Substitutions in a nanobody against a polymerase nucleotidyl transferase domain

The starting design is a nanobody (VHH) that meets its target, a polymerase nucleotidyl transferase domain-containing protein, with all three CDR loops. Structures and binding outcomes alike are computed, not measured. Numbering is sequential along each chain.

Target: MYDNTELKILEQIYLKPGIHKRELSKQLKLGMPSIDYALKKIESLLKKQKSGNQIRYSLDYSKDALTPLLYNVEYLRLSKLPAKIKLSIKDFLKELKEKPIIVVIFGSYARGNYTKSSDIDILLVYQKVENEKQIENTAKKISMRTGTKINPVYLDYPVFKDSFHDPTKIFFKNLKKDKIILIGIDWWRQLKDEET

Starting binder: QVQLQESGGGLVQAGGSLRLSCAASGRGFFLPAMGWYRQAPGKERELVATITRYGETDYADSVRGRFTIARDNAKNTVYLQMNSLNPEDTAVYYCNAFALLPRTGDETDYWGQGTQVTVSS

Computed backbone of the complex, before any changes:
């Protein structure tokens, strides 16, 4: 069981892979002894890389214990979005006839620089997309109902997996940086683990 | 798949201004980036400006400070405001959209037919 400080450190490392202890101290407004204590308690979930006199921290995605912890992190990030946006996403996902295995918010809402006119950019990954028209029609219907445009991007899983590992794919490089994962953290963790 | 329709080209005197527009249409596409390229007679097509879906811009050095690129994601439309035009800006201007295709995940470029910009001395 991890306390609030340990979870906040995990969140920072998740969002900023390769972060240094000093940056953690600044971001969380905690002294270095508190940071050191918390890092030691979660060290089995982390990878360390020495860079000069400093240690960079990233998550060890081989650890399945990360899955419930990352669900908690992503739930908290989702909870900070405007209620109207959360309801639009909920209604959209509820009305999809076929359910995706991975759902990711990206774009302005994931980056945190959204405006009132921002689209909800949402990635849907299926084992195989069977009905593209149903996805697009559902997005259009919810967009009209709620007044906020939903922009779905949908992919077959084999394509998503191959593209995830392809460093030349610009969309996927950006997606890894700026995303909120709503569904499929187990899939995502496995893909991240395969990168190492 | 994606069709690009340019407008706003024409003849203008040196020092003048023009505003180009390009609307993307089609089905099931996502456009991470859009931009403008130009090609003068006898020269290779060159980048003028790009803009990401999130508003990040980049400009060729020859137009920096004179041209402004903007984007309306709701309309899938990109604009190029061209100020302080000089005869060296004379070219065919091509709209470009960098697309992510549904299902396949292919990242590919689409091009408009081009619009002529002529700057007289």
């Amino acid at each position: 069981m991890y306390d609030n400080t340990e979870l906040k450190i995990l969140e920072q490392i998740y969002l900023k892979p390769g972060i240094h202890k000093r940056e953690l101290s600044k971001q969380l407004k905690l002294g270095m002894p508190s940071i050191d204590y918390a890092l030691k308690k979660i060290e089995s979930l982390l990878k360390k890389q020495k860079s000069g006199n400093q240690i960079r921290y990233s998550l060890d995605y081989s650890k399945d214990a990360l899955t419930p912890l990352l669900y908690n992190v992503e739930y908290l990030r989702l909870s900070k979005l405007p209620a109207k946006i959360k309801l639009s996403i909920k209604d959209f996902l509820k009305e999809l006839k076929e359910k995706p295995i991975i759902v990711v918010i990206f774009g302005s809402y994931a980056r945190g620089n959204y405006t009132k006119s921002s689209d909800i950019d949402i990635l849907l990954v299926y084992q195989k997309v069977e009905n593209e028209k149903q996805i697009e029609n559902t997005a259009k219907k919810i967009s009209m109902r709620t007044g906020t445009k939903i922009n779905p991007v949908y992919l077959d899983y084999p394509v998503f997996k191959d593209s995830f590992h392809d460093p030349t794919k610009i969309f996927f490089k950006n997606l890894k940086k700026d995303k909120i994962i709503l569904i499929g953290i187990d899939w995502w963790r496995q893909l991240k683990d395969e990168e190492t | 798949q994606v069709q690009l329709q340019e407008s706003g080209g024409g003849l203008v005197q040196a020092g003048g201004s023009l505003r180009l527009s390009c609307a993307a249409s089609g089905r099931g596409f996502f456009l991470p980036a859009m931009g403008w390229y130009r090609q003068a007679p006898g020269k290779e097509r060159e980048l003028v400006a790009t803009i990401t879906r999130y508003g990040e811009t980049d400009y060729a050095d020859s137009v920096r400070g004179r041209f402004t690129i903007a984007r309306d994601n709701a309309k899938n439309t990109v604009y190029l405001q061209m100020n302080s035009l000089n005869p060296e800006d004379t070219a065919v201007y091509y709209c470009n959209a960098f697309a992510l295709l549904p299902r396949t995940g292919d990242e590919t470029d689409y091009w408009g037919q081009g619009t002529q910009v002529t700057v007289s001395s």

In CDR1, F30 rests on a hydrophobic target patch and R27 pairs with target E136. CDR2 supplies salt bridges, from R53 to target D119 and D121 and from E56 to target R111. CDR3 reaches from target Y154 to K169, I170 and F171. Each round alters the binder and is compared with the baseline, the best design so far.

Round 1 introduces F98Y/G105E. F98 packs against target I170, and G105 makes a backbone hydrogen bond to target K169. The variant is predicted to be a severely compromised binder, with no reliable pose. A hydroxyl may be unwelcome beside I170, or the loop may need glycine's flexibility; the two effects are not separated.

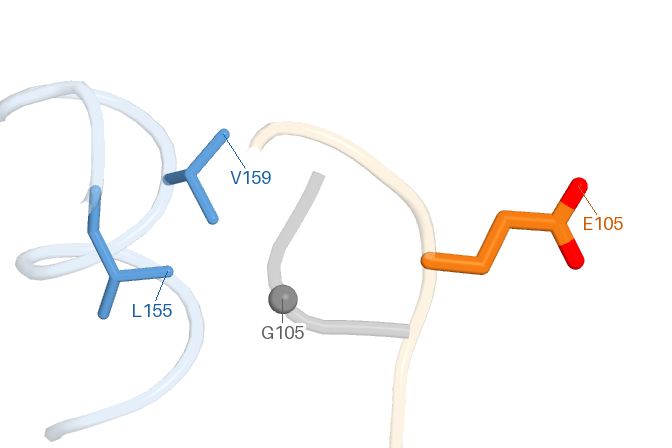
G105E, laid onto the earlier design's pose near target L155 and V159, with the old side chain gray, the new orange and target residues blue. Dashes in these pictures mark polar contacts in a single prediction; the discussion ignores those that don't recur across predictions.

Round 2 tests R103G. R103 lies against target V129, E132 and Y154, forms salt bridges with E132 and D156, and hydrogen-bonds to Y154 backbone to backbone. The predicted grip loosens greatly, and no dependable pose emerges. Glycine offers neither charge nor side-chain packing, and may also unsettle the loop.

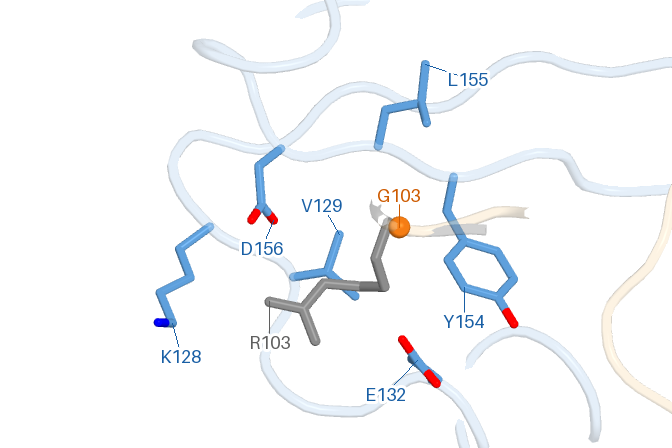
R103G with target V129, E132, Y154 and D156.

Round 3 combines Y54T/E107Q. Y54 packs on target G107 and R111, while binder E107 rests on target K169 and hydrogen-bonds to the backbone of I170 and F171. The pair is computed to be highly unfavorable, leaving the placement uncertain. Loss of the ring, the negative charge or both could be responsible.

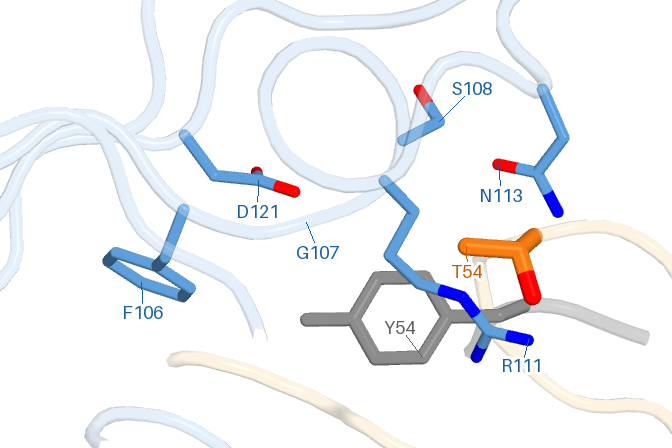
Y54T with target G107, S108 and R111.

Round 4 makes F30R, replacing the ring that sits on target F106, V153 and F171. The modelled interface is far worse than the baseline's, and no convincing pose is found. A charged group is probably costly to bury in this nonpolar patch.

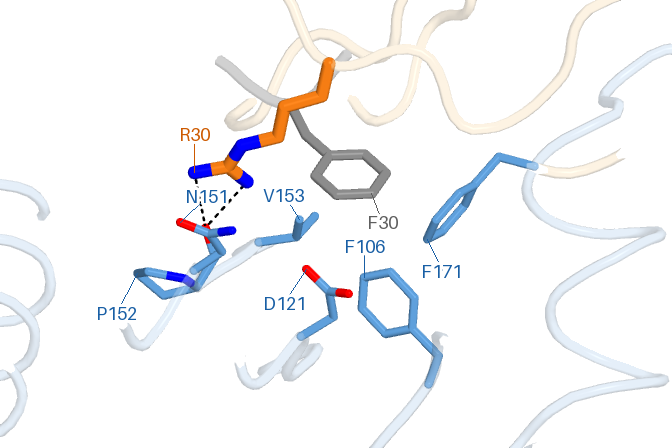
F30R with target F106, V153 and F171.

Round 5 tests P32I/F98L. P32 has no stable target contact, and F98 packs on target I170. Adding the pair should make binding much tighter, and it becomes the baseline. I32 now meets target F171, while L98 only grazes I170. Binder P102 moves from target Y154 to V153 and L155, and R103 gives up its V129 contact and backbone bond to Y154. Better burial of F171 is a plausible cause, though neither substitution is tested alone.

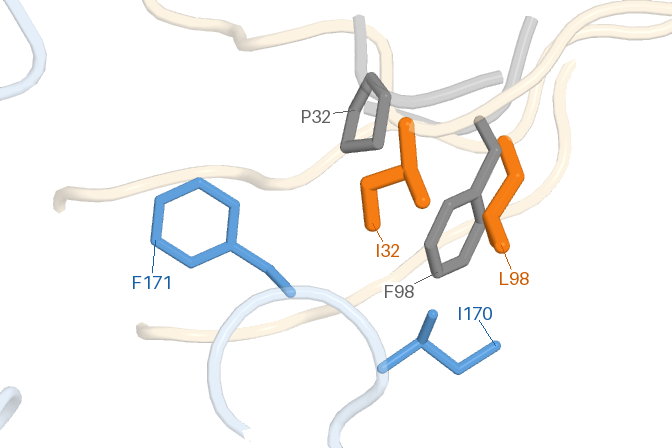
P32I/F98L with target I170 and F171.

Round 6 introduces P102G/R103Y. P102 covers target V153 and L155, and R103 pairs with target E132 and D156. The variant behaves as a poorer binder in the prediction. G102 scarcely reaches target Y154, and Y103 packs on E132 and Y154. The new ring apparently cannot offset the lost packing and salt bridges.

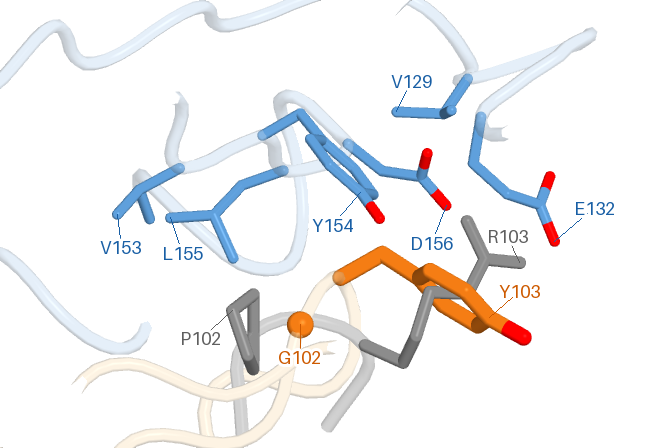
P102G/R103Y with target E132, V153, Y154, L155 and D156.

Round 7 makes E107W. The glutamate lies against target K169 and I170 and bonds to the I170 and F171 backbone. The modelled grip loosens sharply, with no trustworthy pose. A bulky indole probably cannot reproduce the way a carboxylate accepts hydrogen bonds from backbone amides.

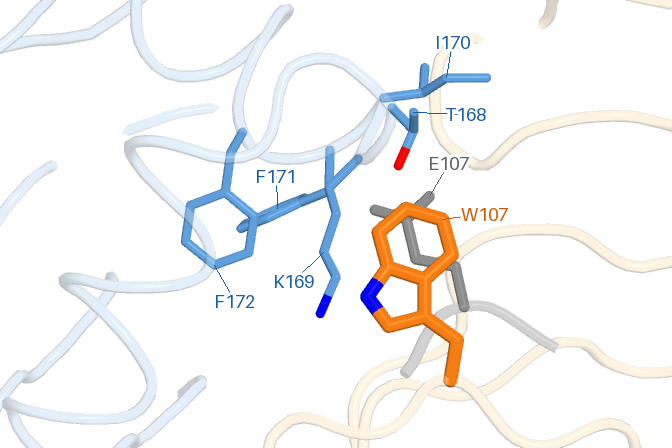
E107W with target K169, I170 and F171.

Round 8 tests F30L at the patch formed by target F106, V153 and F171. The predicted effect is unfavorable. Leucine reaches the same residues, while P102 slips from target V153 and L155 to Y154, and R103 gains packing on V129 and Y154. Hydrophobicity alone seems insufficient here; the broader ring probably fills the patch better.

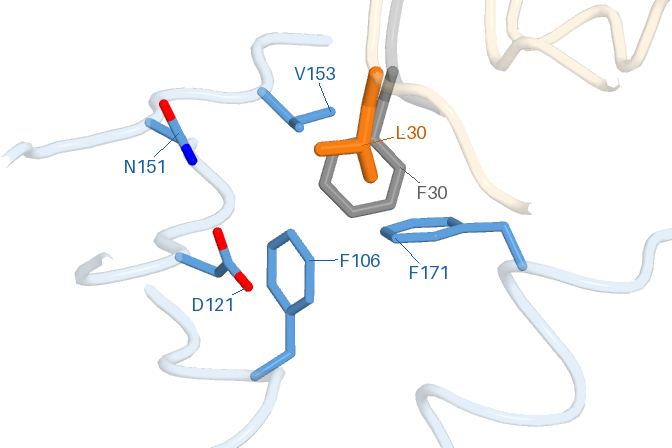
F30L with target F106, V153 and F171.

Round 9 combines I32L/Y54G. I32 contacts target F171, and Y54 contacts target G107 and R111. The computed interface is worse than the baseline's. L32 keeps F171, but G54 makes no lasting contact, and the salt bridge from E56 to target R111 disappears. Amid other shifts, L100 loses target F172. The tyrosine may help hold R111 in place, although I32L could share the blame.

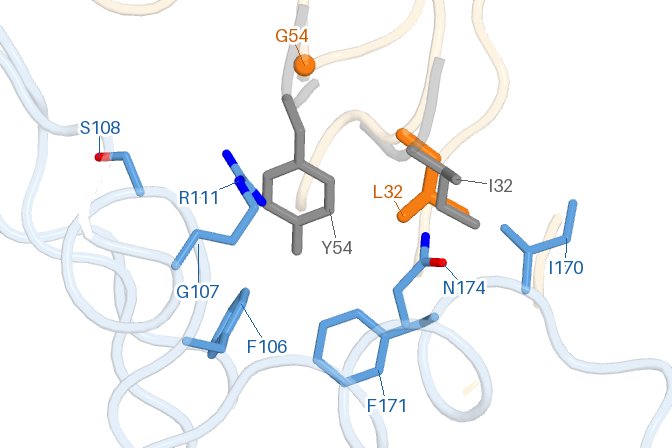
I32L/Y54G with target G107, R111 and F171.

Round 10 makes R103K, changing the partner of target E132 and D156. This should leave binding about the same, and the baseline stays. Lysine keeps only the E132 salt bridge, which suggests that a positive side chain need not reach both acids.

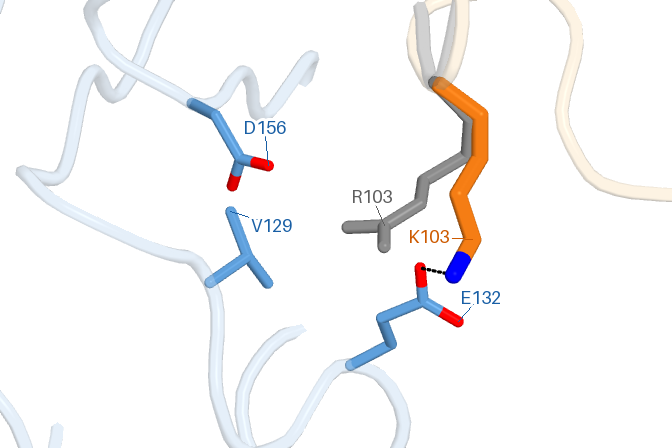
R103K with target E132 and D156.

Round 11 introduces R27K/P102V. R27 has no persistent target contact in this baseline, and P102 packs on target V153 and L155. The variant is predicted to be roughly equivalent and is not kept. K27 also stays free, while V102 settles on target Y154, perhaps trading one small hydrophobic contact for another.

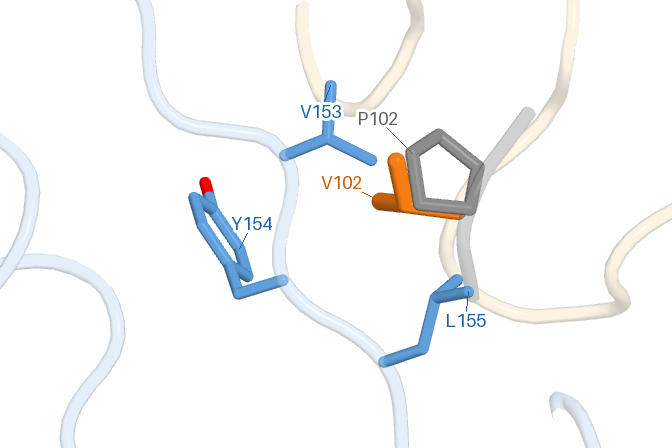
P102V with target V153, Y154 and L155.

Round 12 tests I32F/E56D. I32 touches target F171, and E56 pairs with target R111. The predicted grip loosens. Yet F32 covers both I170 and F171, D56 keeps the salt bridge, and new contacts join F30 to target D121 and Y54 to target N113. These contacts do not explain the decline.

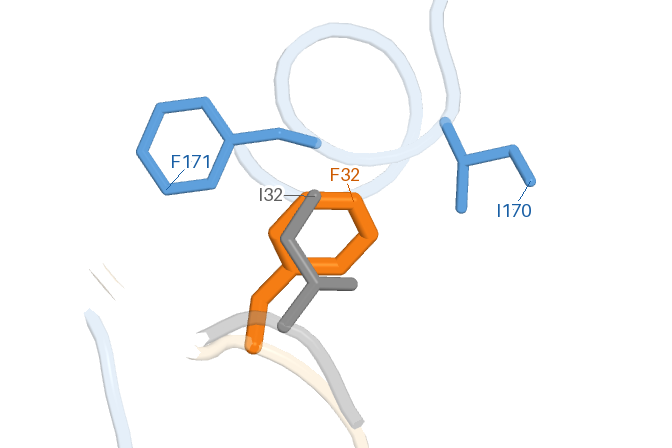
I32F with target I170 and F171.

Round 13 makes R27D, reversing the charge of a residue with no regular hold on the target. No appreciable effect is computed, and the baseline stands. D27 is likewise unengaged, so the starting salt bridge to target E136 appears unimportant in this background.

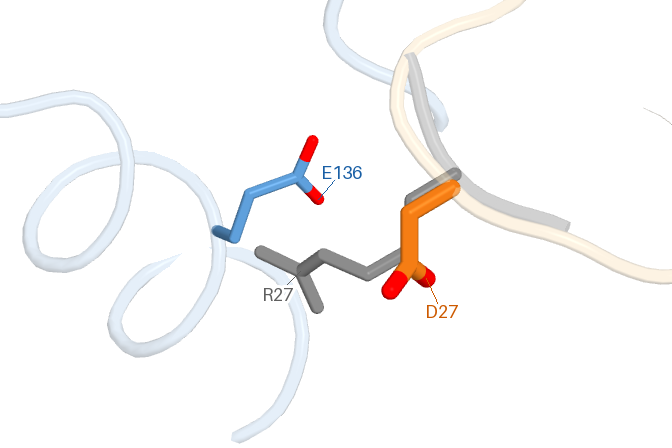
R27D with target E136.

Round 14 tests P102F, replacing the proline on target V153 and L155. The modelled interface is better, and the variant becomes the baseline. F102 spans V153, Y154 and L155 together, and the backbone of framework A74 gains a hydrogen bond to target K149. R103 loses its bridge to target E132, but the larger ring's coverage of the strand probably outweighs this.

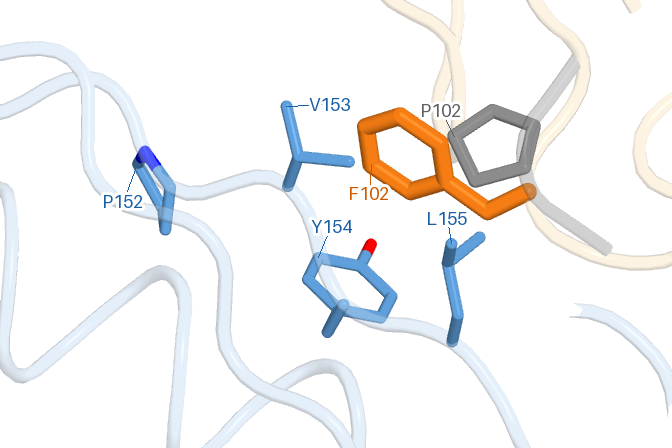
P102F with target V153, Y154 and L155.

Round 15 combines I32L/E107Y. I32 packs on target F171, and E107 holds the target's K169 to F171 segment. Adding both should make binding much weaker. L32 keeps its contact, Y107 retains the backbone hydrogen bonds, and binder D106 pairs with K169. However, CDR2 loses its links to target D119, G107 and R111. The bulkier residue at 107 may displace the binder, consistent with E107W, though its effect is not isolated.

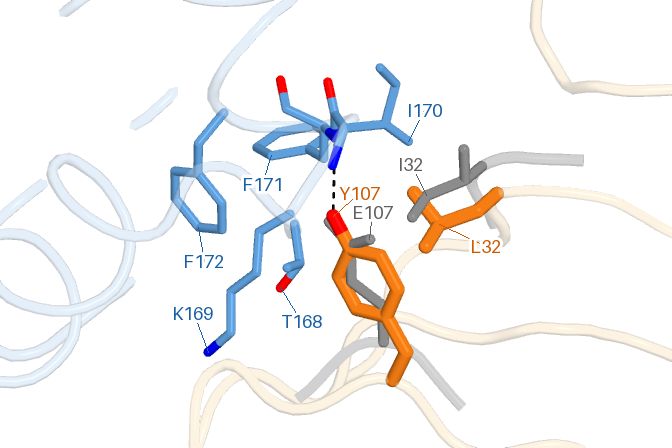
I32L/E107Y with target K169, I170 and F171.

Round 16 introduces I32F/Y54Q. I32 sits on target F171, and Y54 on target G107 and R111. The variant is predicted to be a weaker binder. F32 adds target I170 and F30 adds target N151, but Q54 touches only R111, and the E56 salt bridge is lost. As with Y54G, removing the ring may release R111; I32F may also contribute.

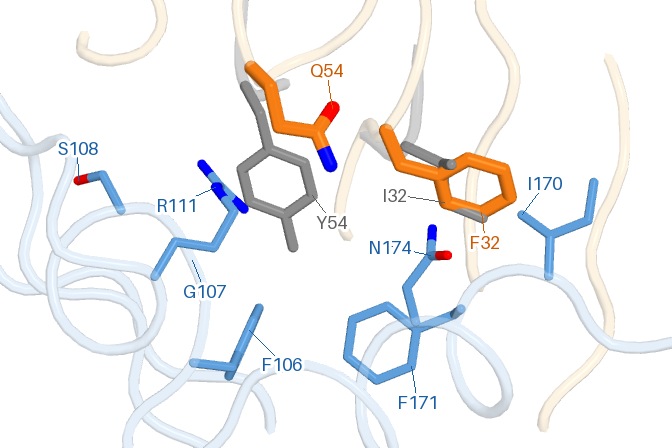
I32F/Y54Q with target G107, R111, I170 and F171.

The best design overall is P32I/F98L/P102F, from round 14. Its modelled interface is confident, and it is predicted to bind far better than the start.

Final binder: QVQLQESGGGLVQAGGSLRLSCAASGRGFFLIAMGWYRQAPGKERELVATITRYGETDYADSVRGRFTIARDNAKNTVYLQMNSLNPEDTAVYYCNALALLFRTGDETDYWGQGTQVTVSS

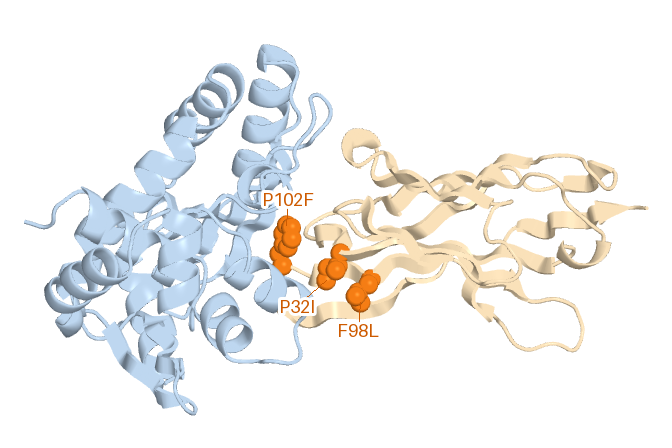
The final complex, target pale blue and binder pale orange, with side chains that differ from the start as orange spheres.

The predictions favor hydrophobic coverage of two neighboring target surfaces. Around target F106, V153 and F171, they favor phenylalanine at binder position 30 and I32 paired with L98, with L100 on target F171 and F172. Along target V153 to L155, they favor phenylalanine at 102. Polar anchors complete the interface: binder E107 on the backbone of target I170 and F171, R53 on target D119 and D121, and E56 with Y54 at target R111. Position 27 tolerates either charge, and 103 accepts lysine, at least before P102F. The predictions disfavor arginine or leucine at 30, glycine at 103 in the starting background, and large aromatics at 107. Every variant that replaces I32 or Y54 also fares worse, although each carries a second substitution.